# Tuning a helical minibinder against a GspE N-terminal domain

A surface that mixes greasy side chains with charges and exposed backbone poses an awkward problem: a binder has to cover the hydrocarbon without stranding polar groups away from water. That was the situation on this target, a type II secretion system protein GspE N-terminal domain-containing protein from Spirochaetota. Every structure here was computed, and every verdict on binding was a prediction from a modelled interface, not a measurement.

Target sequence: MEELESEERIGQFLVKIGAVTQAQVEEILRIQDSRSDALFGIIAIEKGYINDEALKRYLDAKSRRGGGSEP

Starting binder, 76 residues: MSLPEAFREAMRGVPQREQLAAGIRFFLRTIRRLERLLRERGGSMSPGERRRTRRTLRRARYLREFLRVLYREYNQ

Computed backbone of the complex, before any changes:
């Protein structure tokens, strides 16, 4: 798995599930350039960009929904 | 202070490789604090205060799980 690509992959993942918008991704990347060590997801939380409804939908679909083991 | 502002303060100076774990711990502490507040002072809160506190608690729970998902994505 490409560790260095994880931040870019995380950004695209968040857009795909609707947790952030494409415009917000671009803003987070610009902030990240200014704050050399902050991970993408950390900035997204700090800015308040994470969409609760999209996150809930994803977590419900990803995690157990009544039968499987927790990953 | 808002949840995002409190989170930013808590993350100040945290090295990149520790940020996800630190964020998970921050939200766990926040969850425990809000649960305690509701348990101990919920009866003396206004309905609006209780609603806002419960909403913040829900957000903290989702954001903790979000960081746990990210942690797993970096390792899996």
């Amino acid at each position: 798995m490409e560790e260095l690509e994880s931040e870019e992959r995380i950004g695209q993942f968040l857009v795909k599930i609707g947790a952030v918008t494409q415009a917000q991704v671009e803003e987070i990347l610009r902030i990240q350039d200014s704050r050399s060590d902050a991970l993408f997801g950390i900035i997204a939380i700090e800015k308040g960009y994470i969409n609760d409804e999209a996150l809930k939908r994803y977590l419900d679909a990803k995690s157990r929904r009544g039968g499987g083991s927790e990953p | 202070m808002s949840l995002p502002e409190a989170f930013r303060e808590a993350m100040r100076g945290v090295p990149q490789r520790e940020q996800l774990a630190a964020g998970i711990r921050f939200f766990l502490r926040t969850i425990r604090r809000l649960e305690r507040l509701l348990r101990e002072r919920g009866g003396s809160m206004s309905p609006g205060e209780r609603r806002r506190t419960r909403r913040t608690l829900r957000r903290a729970r989702y954001l903790r799980e979000f960081l746990r998902v990210l942690y797993r994505e970096y390792n899996q």

Each variant was made from the running best and compared with it.

## Phe66→Tyr

Phe66→Tyr, in the binder's third helix, was predicted to improve binding and became the running best. The phenylalanine had rested against target Leu14, Gly41, Ile45, Ile50 and Leu55. Tyrosine instead met target Ile10, Gly41, Leu55 and Tyr58, and hydrogen-bonded to the Gly41 backbone. The binder shifted, giving up some first-helix packing. The hydroxyl probably supplied a polar anchor while the ring still covered hydrophobic surface.

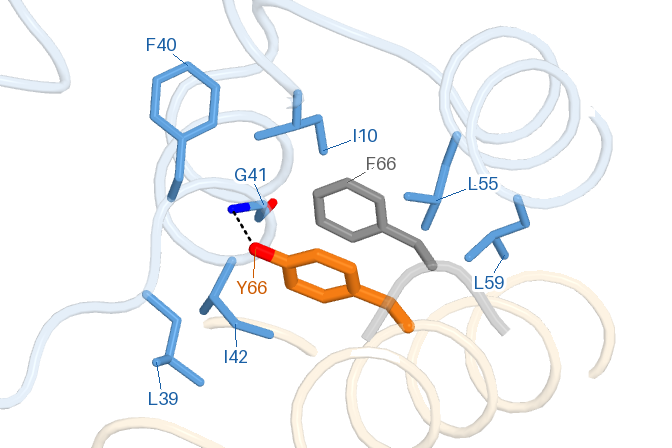
Phe66→Tyr near target Ile10, Gly41 and Leu55, with the old side chain gray, the new one orange and target residues blue. Only one of the repeated predictions is pictured each time, with dashes for its possible hydrogen bonds; the text counts only contacts that most of the models share.

## Arg59→Asn

Predicted affinity decreased sharply with Arg59→Asn in the third helix. Arginine had lain against target Ile45 and formed a salt bridge with Asp52, whereas asparagine hardly reached Asp52, and the binder moved. Losing both length and positive charge was the likely cost.

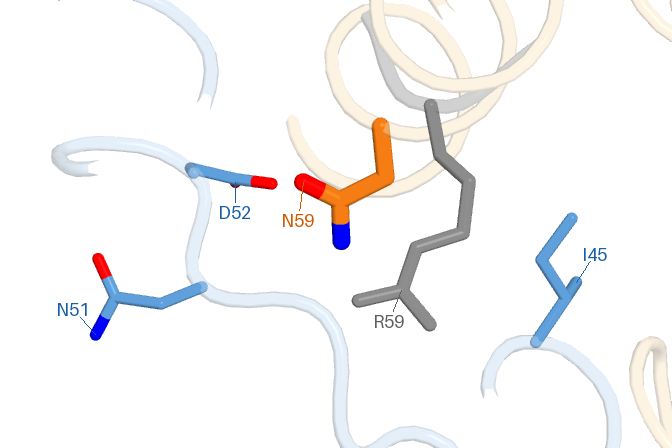
Arg59→Asn beside target Ile45, Asn51 and Asp52.

## Pro4→Ser

In the first helix, Pro4→Ser left predicted binding about the same and was not kept. Proline had touched target Ile45 and Glu46, and serine retained only Glu46, suggesting that the extra packing mattered little.

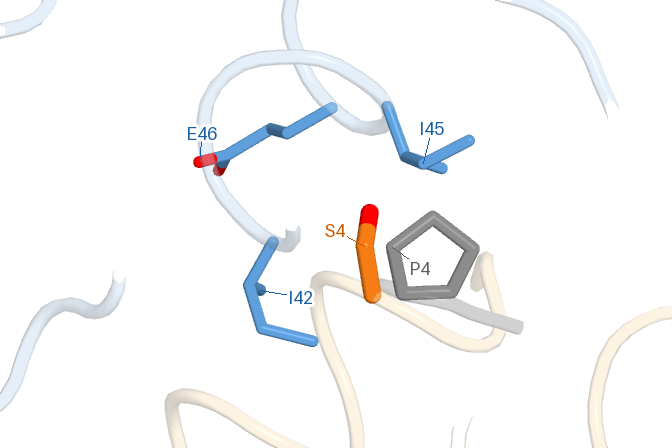
Pro4→Ser with target Ile42, Ile45 and Glu46.

## Gln16→Lys

The second-helix mutation Gln16→Lys gave a far poorer predicted binder. Glutamine had hydrogen-bonded to the backbone of target Ala38 and leaned on Leu39. Lysine only grazed that loop, and binder Pro4 also lost its packing. A neutral amide, able to donate and accept hydrogen bonds, seemed better suited to the exposed backbone.

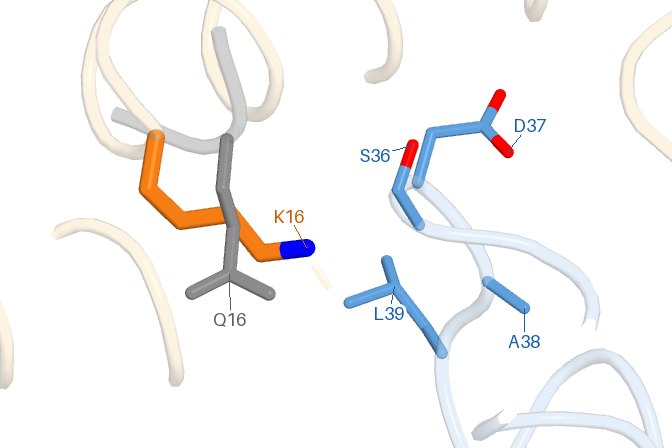
Gln16→Lys at the target loop from Ser36 to Leu39, with the old binder overlaid on the new pose.

## Tyr66→Asn

Tyr66→Asn was predicted to impair binding severely. Tyrosine had combined hydrophobic packing with its bond to target Gly41, but the asparagine variant could not be placed reliably on the target. Presumably a small amide could neither fill the space nor reach as far.

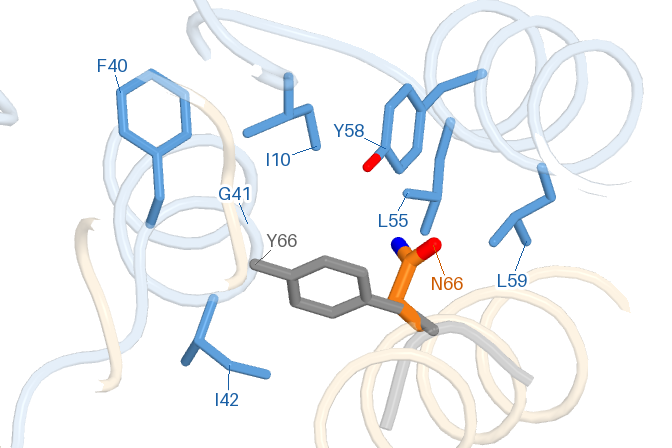
Tyr66→Asn, overlaid on the earlier pose, among target Ile10, Gly41, Leu55 and Tyr58.

## Tyr66→His

With Tyr66→His, predicted affinity decreased steeply. No dependable binding geometry emerged, so the new contacts were unknown. Histidine is shorter and more polar than tyrosine, and aromatic character alone was apparently not enough beside target Gly41 and Leu55.

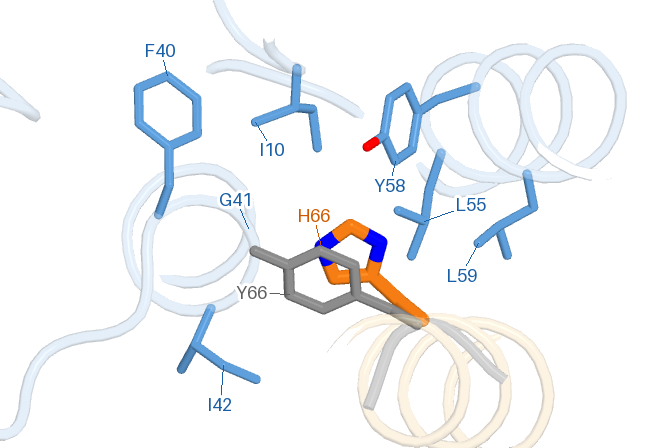
Tyr66→His, overlaid on the earlier pose, near target Ile10, Gly41 and Leu55.

## Val69→Trp

Val69→Trp, in the third helix, made a much poorer predicted binder. Valine had sat against target Lys62, whereas the tryptophan variant had no trustworthy placement. The bulky indole may have crowded a spot suited to a compact side chain.

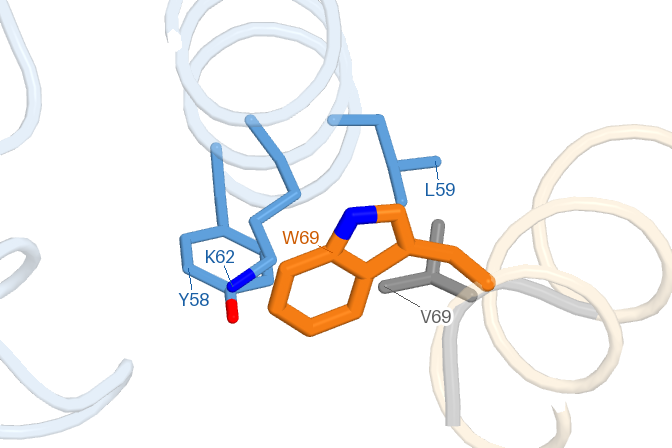
Val69→Trp, overlaid on the earlier pose, beside target Tyr58, Leu59 and Lys62.

## Leu70→Phe

One residue along, Leu70→Phe was predicted to impair binding greatly. Leucine had contacted target Leu39, and with phenylalanine the arrangement of the complex became uncertain. Both side chains are hydrophobic, so the larger, flatter shape was the more plausible problem.

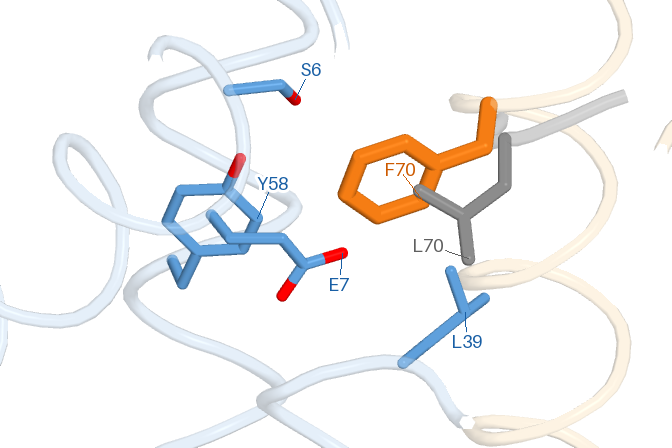
Leu70→Phe with target Ser6, Glu7, Leu39 and Tyr58.

## Phe27→Ser

A large decrease in predicted affinity followed Phe27→Ser in the second helix. The ring had only brushed target Ile42, yet the serine variant could not be positioned with confidence. Direct contacts did not explain this; the phenylalanine may have supported the binder's own helical bundle.

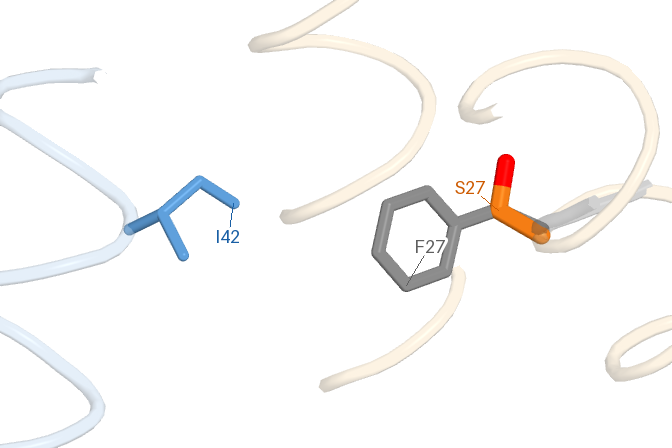
Phe27→Ser, overlaid on the earlier pose, near target Ile42.

## Arg8→Tyr

Arg8→Tyr, in the first helix, produced a better predicted binder and was carried forward alongside Tyr66. Arginine had formed a salt bridge with target Glu46 but also sat near the positive charge of target Arg35. Tyrosine packed against Arg35 and Ile42 instead. Relief from repulsion, together with the ring's packing, may have outweighed the lost salt bridge in this setting.

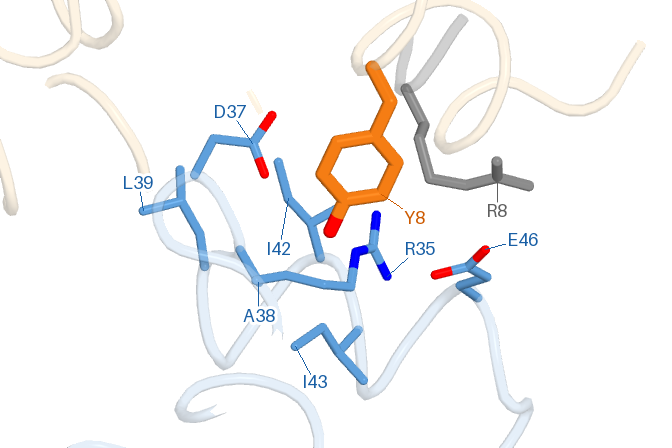
Arg8→Tyr among target Arg35, Ile42 and Glu46.

## Tyr66→Phe

The reversion Tyr66→Phe was predicted to impair binding, so tyrosine stayed. The hydrogen bond to target Gly41 disappeared, the binder shifted, and the ring returned to target Leu14, Ile45 and Ile50. Since the residues differ only by a hydroxyl, this supported the idea that the group helped set the binder's position.

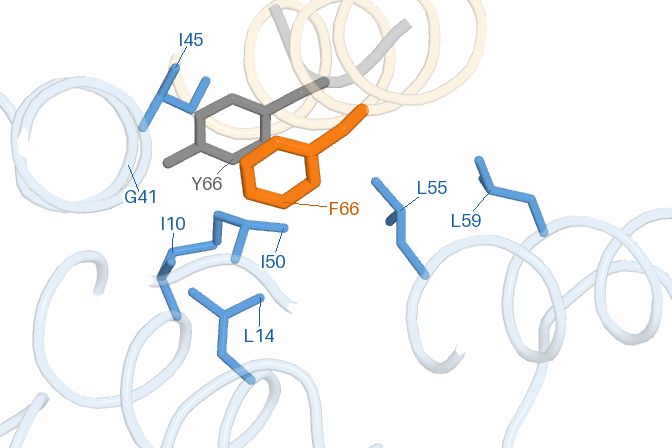
Tyr66→Phe with target Leu14, Gly41, Ile45, Ile50 and Leu55.

## Arg59→Asp

Reversing a charge with Arg59→Asp yielded a far poorer predicted binder. The salt bridge to target Asp52 and the packing against Ile45 gave way to neighbouring negative charges. Repulsion probably contributed, although the neutral asparagine variant suggested that simply losing arginine was already costly.

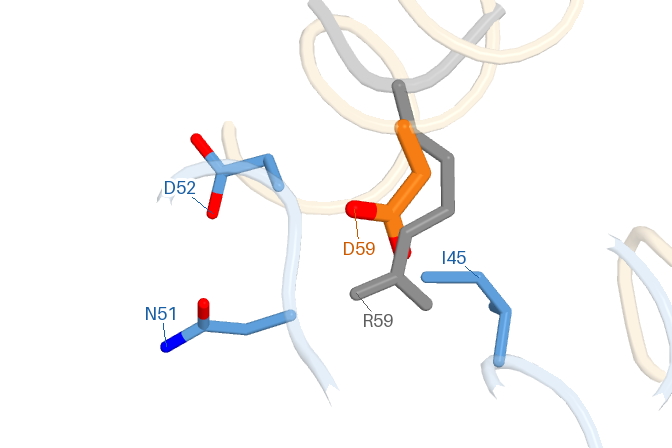
Arg59→Asp beside target Ile45, Asn51 and Asp52.

## Val69→Lys

Predicted affinity decreased greatly with Val69→Lys, and the model offered no reliable pose. A positive charge where valine had met target Lys62 could have been repulsive. Neutral tryptophan had also fared badly, however, so a need for a compact side chain would better cover both results.

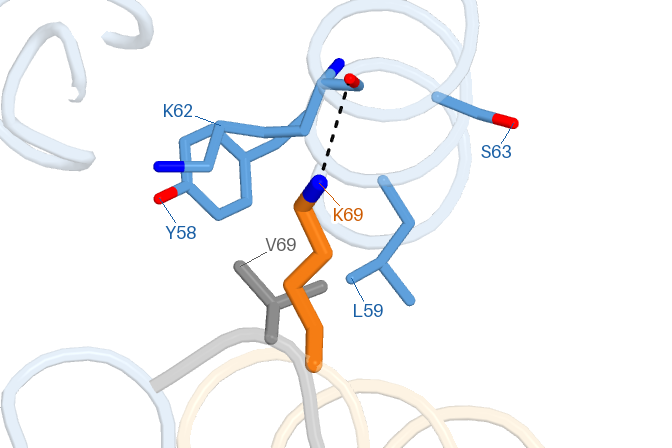
Val69→Lys near target Tyr58, Leu59, Lys62 and Ser63.

## Tyr62→Leu

Tyr62→Leu, in the third helix, was predicted to improve binding and joined Tyr8 and Tyr66 in the running best. The old ring had spanned target Asp52, Leu55, Lys56 and Leu59, while leucine touched only Asp52 and Lys56. Binder Leu63 lost contact with target Leu55, but binder Tyr66 gained target Leu59. The smaller residue may have let Tyr66 settle in, and leucine also generally favors helices.

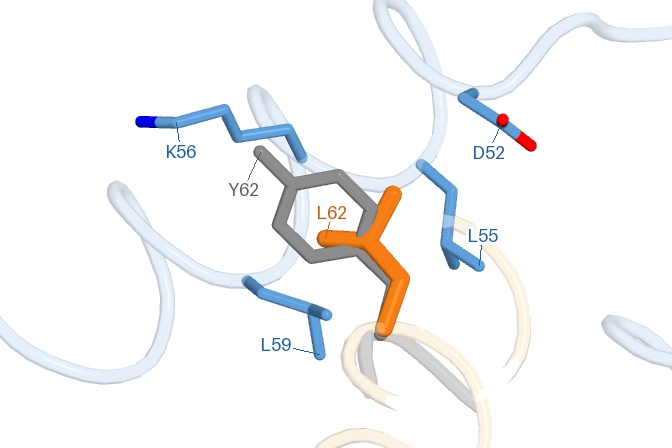
Tyr62→Leu with target Asp52, Leu55, Lys56 and Leu59.

## Leu67→Tyr

The third-helix mutation Leu67→Tyr made a much poorer predicted binder. Leucine had only skimmed target Leu39 and Ile42, whereas tyrosine pressed against Leu39. Nearby binder residues gained contacts too, but binder Pro4 and Phe7 lost packing. The added bulk may have engaged the third helix at the expense of the first.

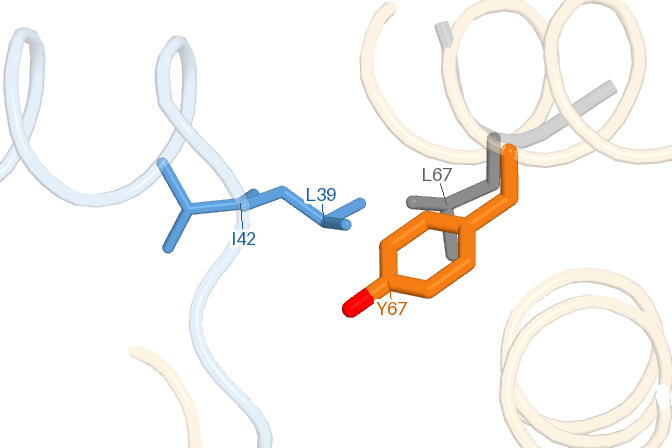
Leu67→Tyr beside target Leu39 and Ile42.

## Arg55→Asn

Predicted affinity was essentially unchanged by Arg55→Asn in the third helix, and arginine was retained. Either side chain scarcely reached target Asp52, so there was probably little interaction to lose.

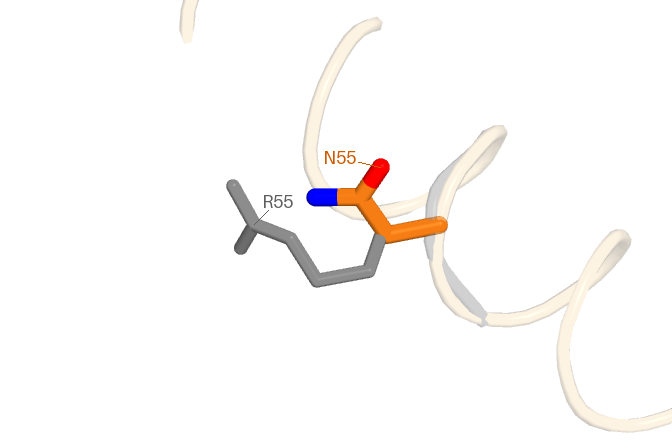
Arg55→Asn, with no target residue close enough to be drawn.

## Phe7→Tyr

Phe7→Tyr, in the first helix, gave a comparable predicted binder and was not adopted. The ring kept target Ile42 but lost Leu39, and binder Tyr8 lost a hydrogen bond that it had by then formed with the target Leu39 backbone. These contacts appeared to be dispensable.

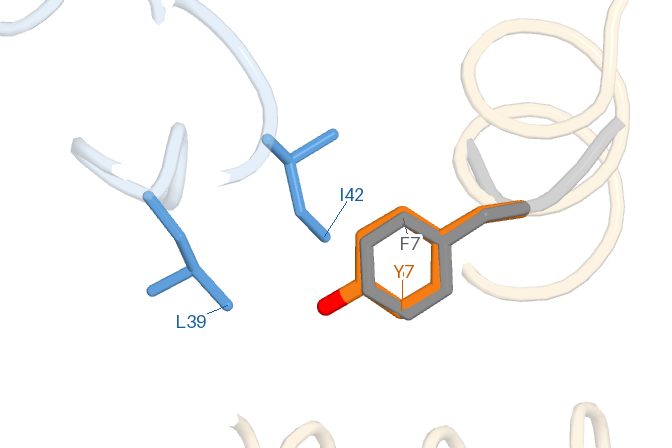
Phe7→Tyr next to target Leu39 and Ile42.

## Tyr8→Arg

The reversion Tyr8→Arg made little difference to predicted binding, so tyrosine remained. Packing against target Ala38 and Ile42 and the Leu39 backbone bond were exchanged for the Glu46 salt bridge and proximity to Arg35. Tyrosine's earlier advantage did not reappear with binder Leu62 present, and the contacts did not explain why.

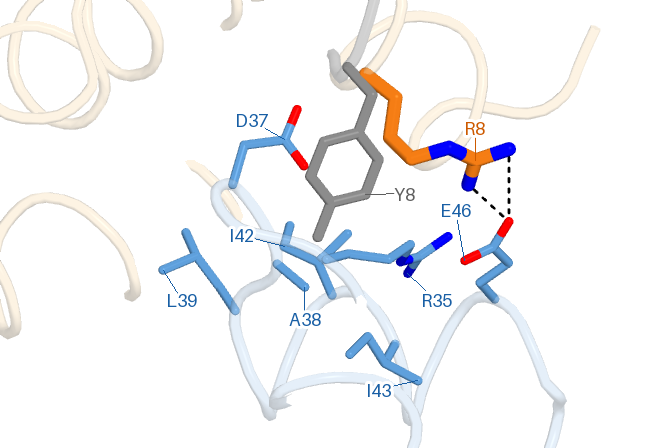
Tyr8→Arg among target Arg35, Ala38, Leu39, Ile42 and Glu46.

## What this target wants from a binder

The overall best design carried Arg8→Tyr, Tyr62→Leu and Phe66→Tyr. It was a far better predicted binder than the start, with a confidently modelled interface.

Final sequence: MSLPEAFYEAMRGVPQREQLAAGIRFFLRTIRRLERLLRERGGSMSPGERRRTRRTLRRARLLREYLRVLYREYNQ

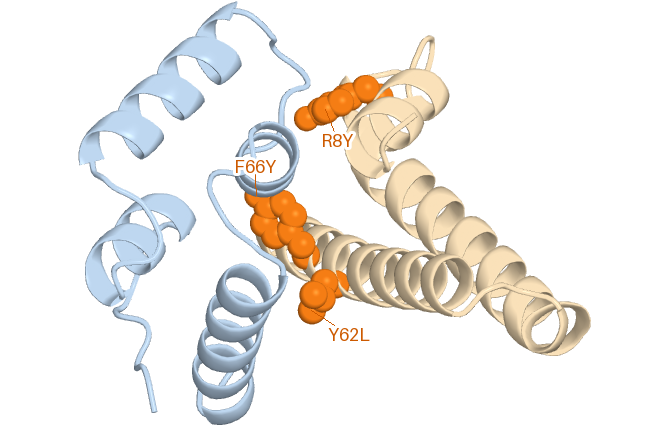
The final complex, with the target pale blue, the binder pale orange and the side chains changed from the start as orange spheres.

The predictions favored tyrosine at binder position 66, with its ring among target Ile10, Ile42, Leu55, Tyr58 and Leu59 and a hydrogen bond to the Gly41 backbone. They also favored a long, positive side chain at binder position 59 to pair with target Asp52, and glutamine at binder position 16 to meet the target loop's backbone, at Ser36 in the final model.

Around those anchors, the models preferred modestly sized aliphatic residues on the binder: Leu62, Leu67, Val69 and Leu70 each outperformed an aromatic alternative. Binder positions 4, 7 and 55 tolerated the substitutions tried, and the benefit of Tyr8 seemed to depend on context. The changes to avoid in the binder, on these predictions, were shorter polar residues at 66, asparagine or aspartate at 59, lysine at 16 or 69, extra bulk at 67, 69 or 70, and replacing Phe27 with serine, however slight its contact with the target looked.